# An antibody Fv against a DUF488 domain-containing protein

The starting design is an antibody Fv that sits mainly on the loops of a bacterial DUF488 domain-containing protein, with its light chain reaching a helix.

Target sequence: MSREARIRVARIYDDVEPDDGQRVLVDRIWPRGIRKDDPRVGIWCKGVAPSTELRQWYHHQPERFDEFAARYEAELSGSAALAELHTLAQGGVVTLVTATREVAGSHVAVLANLLKAR

Starting design: VH: QVQLQQSGPRLVRPSQTLSLTCAISGDSVSNTRASWSWIRQSPSRGLEWLGRTFFINGWQNDYAVSVKSRITVNPDTSRNQFTLQLNSVTPEDTALYYCARGPGDDDPSDLALDYWGQGTLVTVSS VL: QSALTQPASVSGSPGQSITISCTGTSSDDDLVNEFSWYQQHPDKAPKVLLYETILRPSGVSSRFSGSKSGNTASLTISGLQAEDQADYHCSSRLFNGELVFGGGTKLTVL

Structure prediction before any mutation:
């Protein structure tokens, strides 16, 4: 059995760490300045990203984070892409990767909590 | 109210270097949430994106494959501007040249050039 | 040859809706598959109408709307007005970092 899901978070522009395990890019839009074959990406799982409308509504407004998280979790209900992430996390360390500058106030924080809670 | 003001020569001889400058007001060239592009337009080829400069953990560039061997786009933080150099020009480089601001990091507007300079018609001829 | 194909021209009458298409000639692996649209009046720089396929910047009329299906993006202009007569350009990004533009569409309001 895997012990417990180990979920790390990283920004795509930072160096890869030895303990990252499987890296998964979780943005809808491919990061600027990153080549298609860049090893920092790992797997691109754009299907778990928030809808364009939800992302625009949130747009770096941290006071909206609780409502953003609730709406994003609702979008993820029944998601095959989220189920894939759960499977990866059961197999070892997963690092959720994003271009977003403020990782702690982003969709990545919501995903990390969902994967840890199982 | 971001404004982009272009300057540079309007006539360049073949084999010389085309050099244009785009001065920025209302924003900073080092704004990490922006990128700074050059685009040209001709009747035969329409709009062509040439390249950009942007700051993500250091200065970076993206260039169109068609001009990659001849182009340089540089920021100038002390003057709050950015420049285009296009080497070894031919008459096929005759076009209306624009500078434009685009999205930087944080990703959501990667495809939008939201502020454009006024345009500079550059003619390459003997 | 542009990676994005647009019709050369379209026309419509005041009050009608028209749609301009923009089709990628590359697979999804070559395009990031999000689209922008620009309006360009004669002797003016392009002005962004839509980004990320469907989003309008502040100050752009809700008569302009966007959609996509597969590699084809669409710009729809409802309630067509005389001032809508202009050139319209679609744009997208390649994975190698290049921005690409369609060949442009001339809209004539009759």
């Amino acid at each position: 059995m895997s012990r417990e899901a180990r979920i790390r978070v990283a920004r795509i522009y930072d160096d890869v760490e030895p303990d990252d395990g499987q890296r998964v890019l979780v943005d809808r839009i491919w990061p600027r300045g990153i080549r298609k074959d860049d090893p920092r990406v790992g797997i691109w799982c754009k299907g778990v990203a928030p809808s364009t409308e939800l992302r625009q509504w949130y747009h770096h407004q941290p006071e909206r984070f609780d409502e953003f998280a609730a709406r994003y979790e609702a979008e993820l209900s029944g998601s095959a892409a989220l189920a894939e992430l759960h499977t990866l996390a059961q197999g070892g360390v997963v690092t959720l990767v994003t271009a977003t500058r403020e990782v702690a106030g982003s969709h990545v924080a919501v995903l990390a909590n969902l994967l840890k809670a199982r | 109210q971001v404004q982009l003001q272009q300057s540079g020569p309007r006539l360049v001889r073949p084999s010389q270097t085309l050099s244009l400058t785009c001065a920025i007001s209302g924003d900073s060239v080092s704004n990490t949430r922006a990128s700074w592009s050059w685009i040209r337009q001709s009747p035969s080829r329409g709009l062509e994106w040439l390249g950009r400069t942007f700051f993500i953990n250091g200065w970076q560039n993206d260039y169109a494959v068609s001009v990659k061997s001849r182009i340089t786009v540089n920021p100038d933080t002390s003057r709050n501007q950015f420049t285009l150099q296009l080497n070894s020009v031919t008459p096929e480089d005759t076009a209306l040249y624009y500078c434009a601001r685009g999205p930087g990091d944080d990703d959501p507007s990667d495809l939008a050039l939201d502020y454009w300079g006024q345009g500079t018609l550059v003619t390459v001829s003997s | 040859q542009s990676a994005l194909t647009q019709p050369a021209s379209v026309s419509g009458s005041p009050g009608q809706s028209i749609t301009i298409s923009c089709t990628g000639t590359s697979s999804d692996d070559d395009l990031v598959n999000e689209f922008s649209w620009y309006q360009q009046h004669p002797d003016k720089a392009p002005k962004v109408l839509l980004y990320e396929t469907i989003l309008r910047p502040s100050g752009v009329s809700s008569r302009f709307s966007g959609s996509k299906s597969g590699n084809t993006a669409s710009l729809t202009i409802s309630g067509l007005q005389a001032e809508d007569q202009a050139d319209y350009h679609c744009s997208s990004r390649l994975f190698n970092g290049e921005l690409v533009f369609g060949g442009g569409t001339k809209l004539t309001v009759l």

All structures and outcomes here are computed predictions, and none has been tested experimentally. Binder residues carry H: or L: for the heavy or light chain, and target residues have no prefix. Numbering runs sequentially along each chain and follows no antibody scheme.

The heavy chain faces a basic surface. H:Asp110 pairs with Arg32, H:Asp106 lies against Arg101, and H:Phe54 covers Arg32 and Gly33. On the light side, L:Glu52 forms a salt bridge with Arg55, while L:Phe95 rests against Trp30, Lys36 and Trp44. Each candidate is made from the best design so far, called the parent.

## CDR-H3 and the Trp30 patch

H:D105S vs. the parent: predicted weaker. The aspartate only grazes Arg11, Arg32 and Arg101, whereas the serine settles against Tyr13. A negative charge near three arginines may help even without a salt bridge. The starting design remains the parent.

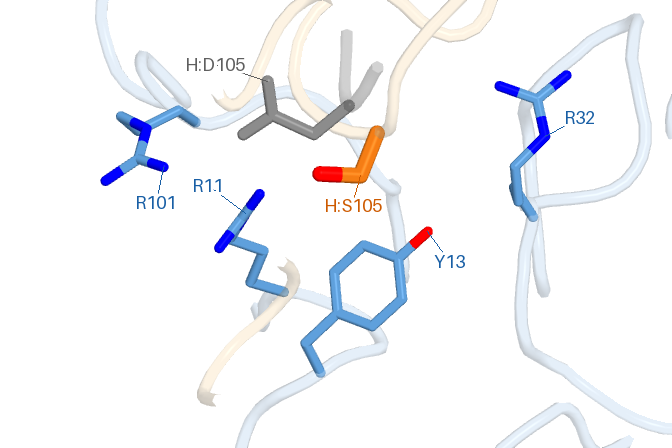
H:D105S, with the old side chain gray, the new one orange, and target residues Arg11, Tyr13, Arg32 and Arg101 blue. Throughout, dashed lines are the polar contacts of just the one model drawn; only those that persist from model to model count as bonds in the text.

The candidate modeled next is H:R33Y/L:V32G/L:F95I, and it appears to impair binding. H:Tyr33 loses the arginine's hydrogen bond to His60, and L:Gly32 gives up the valine's contact with Trp30. L:Ile95 keeps Lys36 but leaves both tryptophans. Reduced cover of this aromatic patch is a plausible cost, though the three effects cannot be separated.

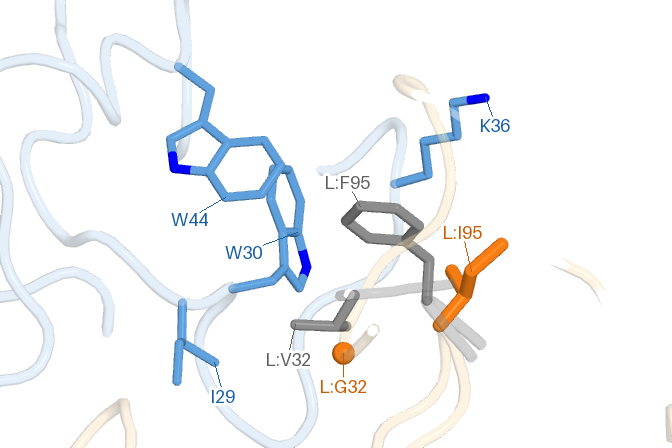
L:F95I and L:V32G beside Trp30, Lys36 and Trp44.

Swapped into the parent, H:P103L boosts predicted binding. The proline touches Arg32 and hydrogen-bonds to it through the backbone, yet the leucine has no lasting target contact. The gain may come from a rearranged CDR-H3, since H:Asp107 now bonds to Thr100 and H:Pro108 meets Tyr13. This candidate becomes the parent.

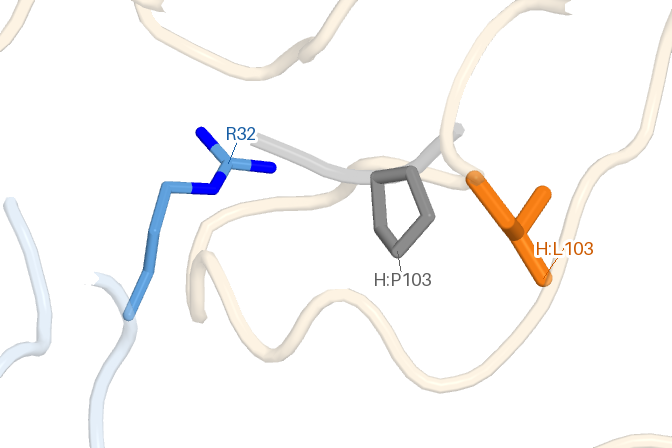
H:P103L beside the target's Arg32.

There is reason to expect that L:E34L/L:R93Y/L:F95I makes binding much weaker. L:Leu34 still touches Ile29, and L:Ile95 keeps all three of the phenylalanine's partners. However, L:Tyr93 loses the arginine's hydrogen bond to the Trp30 backbone, and a salt bridge between H:Asp107 and Arg55 disappears. These polar losses may outweigh the new backbone bonds to Trp30 and Arg32. The set is dropped.

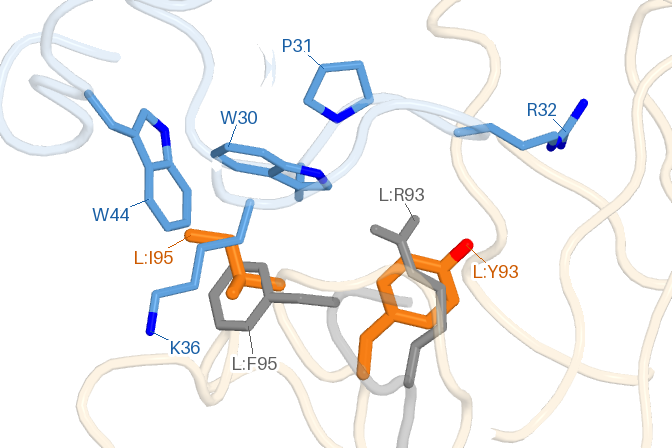
L:F95I and L:R93Y around Trp30, Lys36 and Trp44.

## The surface from Ile29 to Arg101

The H:P108F/L:V32G/L:F35V variant is predicted to engage the target more strongly than the parent does. Where the proline lies against Tyr13 and Arg32, H:Phe108 reaches Asp27, Ile29 and Ala99, retaining a backbone bond to Arg32. L:Gly32 loses Trp30, and position L:35 makes no stable contact before or after. An aromatic ring on this partly nonpolar surface is an appealing explanation, but it is not tested alone. All three substitutions carry forward.

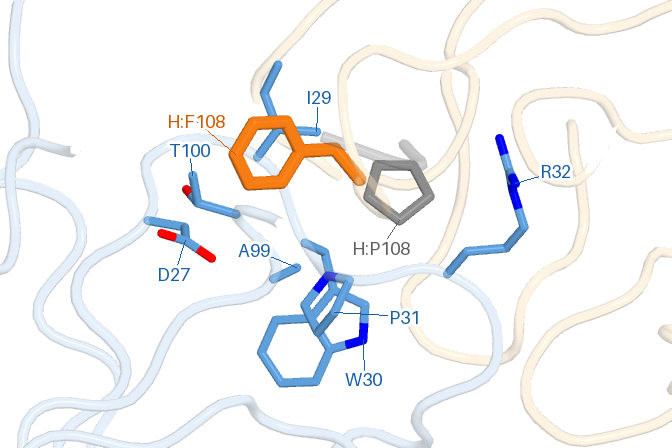
H:P108F among Asp27, Ile29, Arg32 and Ala99.

H:S35Y/H:D106Q/H:F108K vs. the parent: predicted far weaker. In the parent, H:Ser35 skims Arg32, H:Asp106 engages His60, Thr100 and Arg101, and H:Phe108 covers Ile29. The candidate cannot be placed reliably, so its contacts are unknown. Removing an acid and adding a base plausibly suits this arginine-rich site poorly.

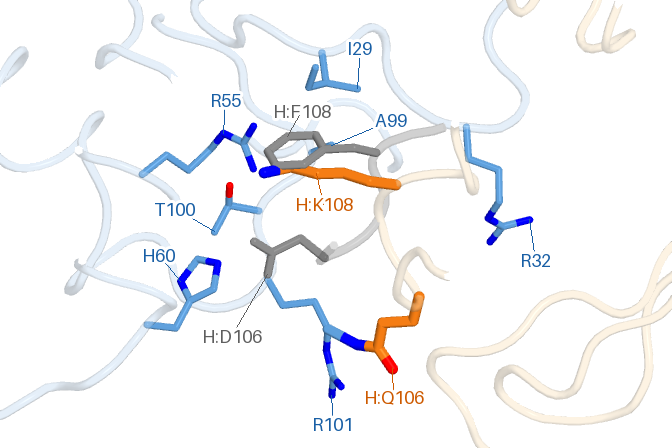
H:F108K and H:D106Q with Ile29, His60, Thr100 and Arg101.

Modeled here is H:R33Y/L:E34P, which appears to enhance binding. H:Tyr33 keeps the backbone bond to Arg32 and lies against Arg101, where the arginine brings two positive charges together. L:Pro34 gives up the glutamate's salt bridge with Arg28. Relief of repulsion may outweigh that loss, although H:R33Y also appears in an earlier losing set and is not isolated in either. Both substitutions join the parent.

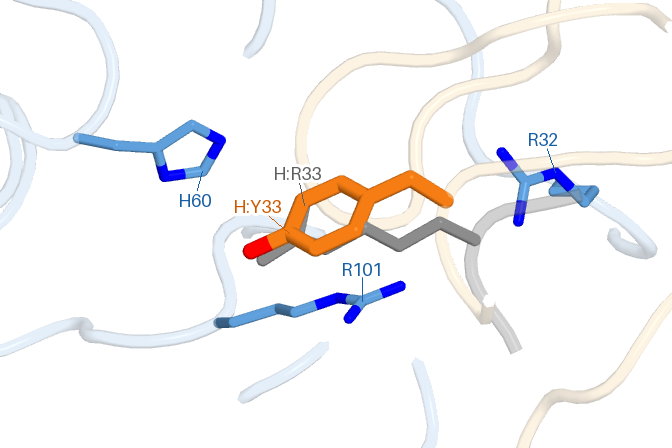
H:R33Y near Arg32, His60 and Arg101.

Introduced into the parent, H:I56F/H:F108E sharply impairs predicted binding. H:Phe56 touches Arg101 in place of the isoleucine's Tyr13 and Arg32. H:Glu108 bonds to Thr100, but loses the ring's packing and sits near the like-charged Asp27. H:Thr32 also loses its hydrogen bonds. Either substitution could be responsible, and neither is kept.

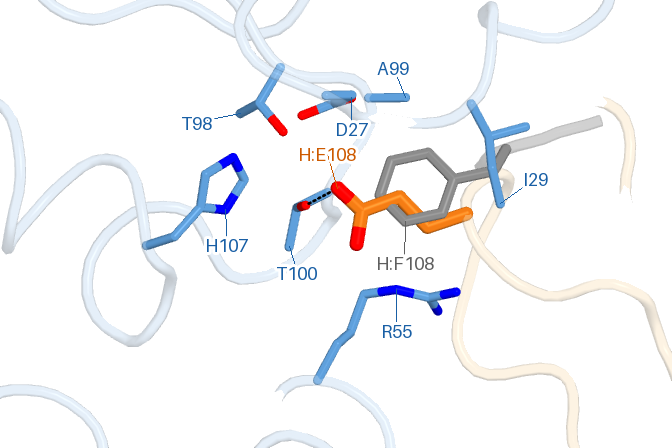
H:F108E beside Asp27, Ile29, Ala99 and Thr100.

## The acidic residues and their partners

H:Y33F/H:D105Q/H:D106P can be expected to make binding much weaker. In this parent, H:Asp105 pairs with Arg55 and bonds to His60, while H:Asp106 lies along Thr100 and Arg101. The glutamine merely brushes Arg55, the proline holds no contact, and H:Phe33 only skims Arg32 and Arg101. Losing two acids at a basic surface is a likely contributor.

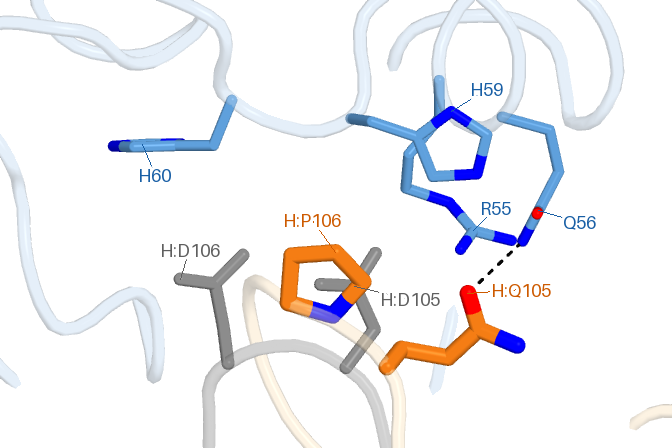
H:D106P and H:D105Q near Arg55 and His60, with the old binder laid onto the new pose.

The H:D107W/L:I54G variant is computed to engage the target far less strongly than the parent. H:Asp107 bridges Arg11 and Arg101 and makes backbone bonds to Tyr13, Arg32 and Ala99. The tryptophan lies elsewhere, against residues including Arg55, Tyr58 and Phe68, while L:Gly54 loses the isoleucine's contact with Glu53. The broad new packing apparently cannot make up for what the pair removes.

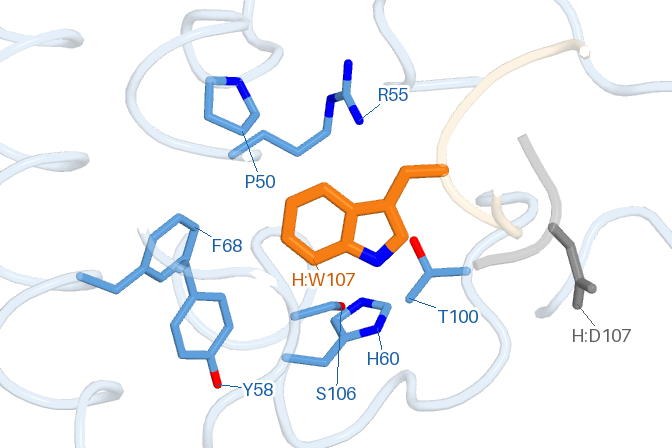
H:D107W among Arg55, Tyr58, His60 and Phe68, with the old binder laid onto the new pose.

L:E52W vs. the parent: predicted far weaker. The glutamate touches Thr52 and forms a salt bridge with Arg55. Tryptophan contacts both and adds Ile29, but cannot pair with the charge. This single substitution suggests that charge matters more than bulk here.

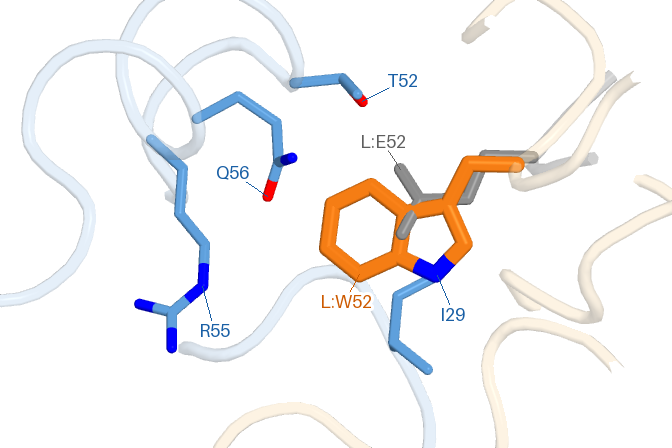
L:E52W beside Ile29, Thr52 and Arg55.

## The heavy-chain loops around Arg32 and Arg101

In this case the modeled change is H:F108D/H:S109A, and it appears to impair binding severely. H:Asp108 leaves the phenylalanine's Ile29 surface for salt bridges with Arg11, Arg32 and Arg101. H:Ala109 touches Ile29 but loses the serine's hydrogen bonds to the Trp30 backbone. New salt bridges are thus no guarantee of improvement, perhaps because H:Asp107 already serves two of those arginines in the parent.

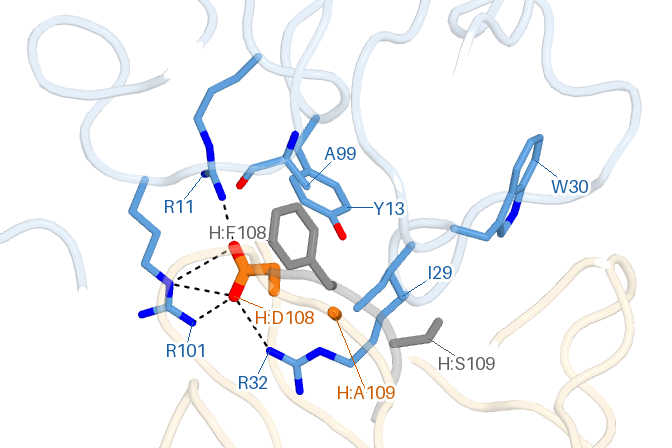
H:F108D and H:S109A with Arg11, Ile29, Trp30, Arg32 and Arg101.

Placed in the parent, H:Y33R/H:F108P/L:G32V greatly reduces predicted binding. All three restore starting residues. H:Arg33 returns a positive charge beside Arg101, and H:Pro108 hardly reaches the surface that the phenylalanine covers. L:Val32 adds a contact with Trp44, apparently too little to compensate. The result agrees with the earlier gains without separating their causes.

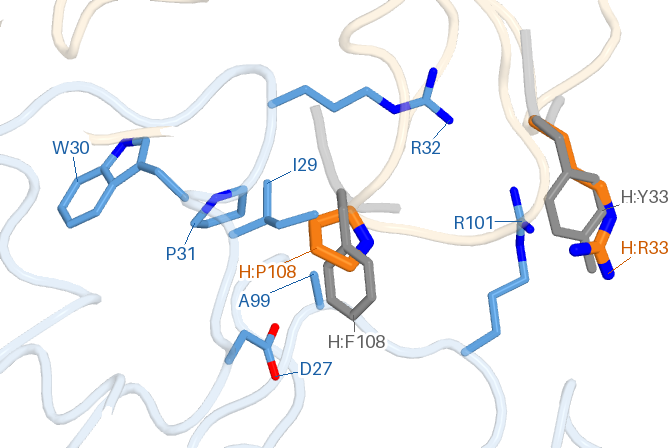
H:F108P and H:Y33R near Asp27, Ile29, Ala99 and Arg101.

The expectation for H:T32R/H:L111W is much weaker binding. H:Thr32 hydrogen-bonds to the target's Arg32 and Arg101. Of those bonds, the new arginine keeps only the backbone one to Arg101, and it brings a like charge against that residue. H:Trp111 touches Ile29 as the leucine does. Repulsion is a reasonable suspect, though the larger ring may also contribute.

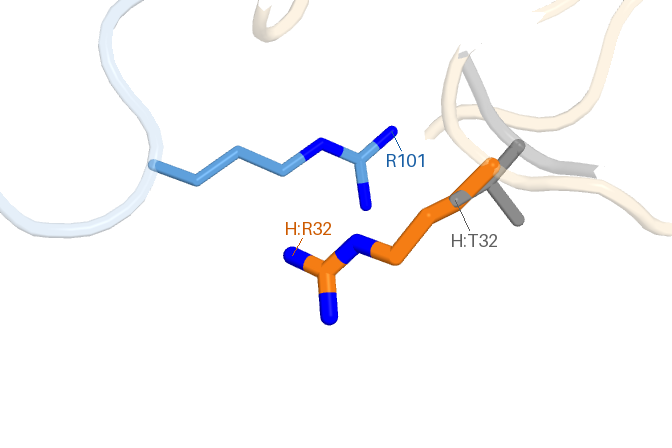
H:T32R beside Arg101.

The H:D106Y variant is predicted to hold the target far less strongly than the parent does. Tyrosine touches His60 and Thr100 but loses the aspartate's packing against Arg101 and its bond to that residue's backbone. The neighboring H:Asp107 also loses its salt bridge with Arg11, suggesting that the small acid helps position the loop.

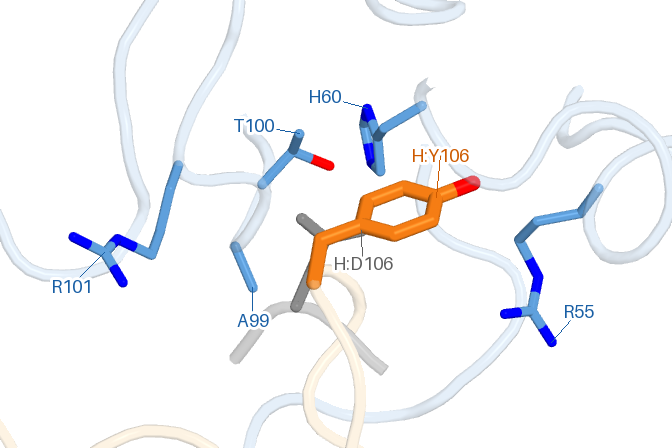
H:D106Y near His60, Thr100 and Arg101.

H:G104Q/L:Y51S vs. the parent: predicted far weaker. H:Gly104 only grazes Arg32, and the framework residue L:Tyr51 only grazes Gln56. Neither replacement keeps a contact, so direct interactions explain little. H:Asp105 and H:Asp107 each lose a salt bridge, which may reflect an altered CDR-H3 shape.

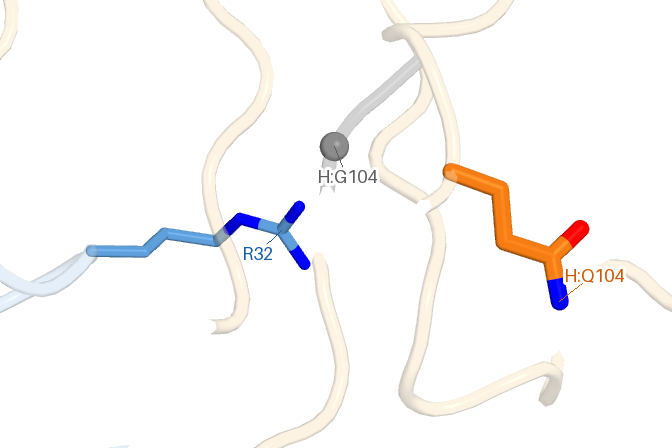
H:G104Q beside the target's Arg32.

Swapped into the parent, H:F54P strongly impairs modeled binding. The phenylalanine covers Arg32 and Gly33, whereas proline makes no lasting contact. The pose shifts and H:Thr32 loses its hydrogen bonds. Both the missing ring and proline's constraint on the CDR-H2 backbone could contribute. The parent is unchanged.

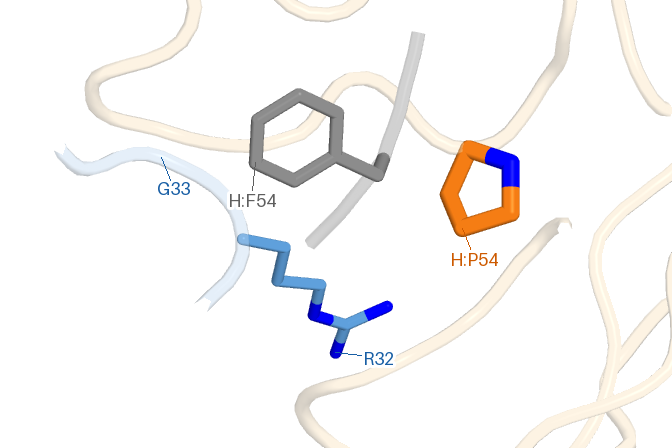
H:F54P beside Arg32 and Gly33.

## The whole interface

The best design carries H:R33Y/H:P103L/H:P108F/L:V32G/L:E34P/L:F35V. It is predicted to bind far better than the starting design, and its interface is modeled with confidence.

Final design: VH: QVQLQQSGPRLVRPSQTLSLTCAISGDSVSNTYASWSWIRQSPSRGLEWLGRTFFINGWQNDYAVSVKSRITVNPDTSRNQFTLQLNSVTPEDTALYYCARGLGDDDFSDLALDYWGQGTLVTVSS VL: QSALTQPASVSGSPGQSITISCTGTSSDDDLGNPVSWYQQHPDKAPKVLLYETILRPSGVSSRFSGSKSGNTASLTISGLQAEDQADYHCSSRLFNGELVFGGGTKLTVL

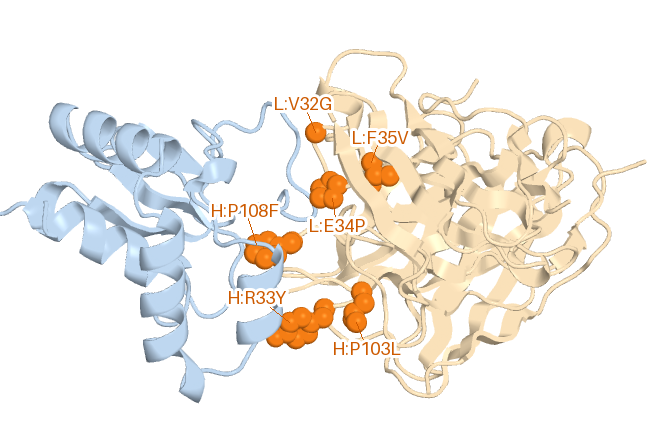
The final complex, with the target pale blue, the binder pale orange, and side chains that differ from the start as orange spheres.

The predictions favor acids at specific places on this basic surface: H:Asp107 between Arg11 and Arg101, H:Asp106 along the Arg101 backbone, and H:Asp105 and L:Glu52 at Arg55. They also favor an aromatic ring at H:54 over Arg32 and Gly33. Single substitutions support each of these except H:Asp107, and leucine is preferred to proline at H:103, probably through loop shape.

With less certainty, since the evidence comes from combined substitutions, they favor phenylalanine at H:108 against Ile29 and Ala99, and the neutral H:Thr32 and H:Tyr33 beside Arg101. The same holds for keeping H:Gly104, the hydrogen-bonding H:Ser109, and L:Phe95 on the tryptophan patch.

They disfavor positive charge beside Arg101, charged residues at H:108, proline at H:54, and large aromatics in place of the interface aspartates or L:Glu52, even where the ring finds new surface to touch.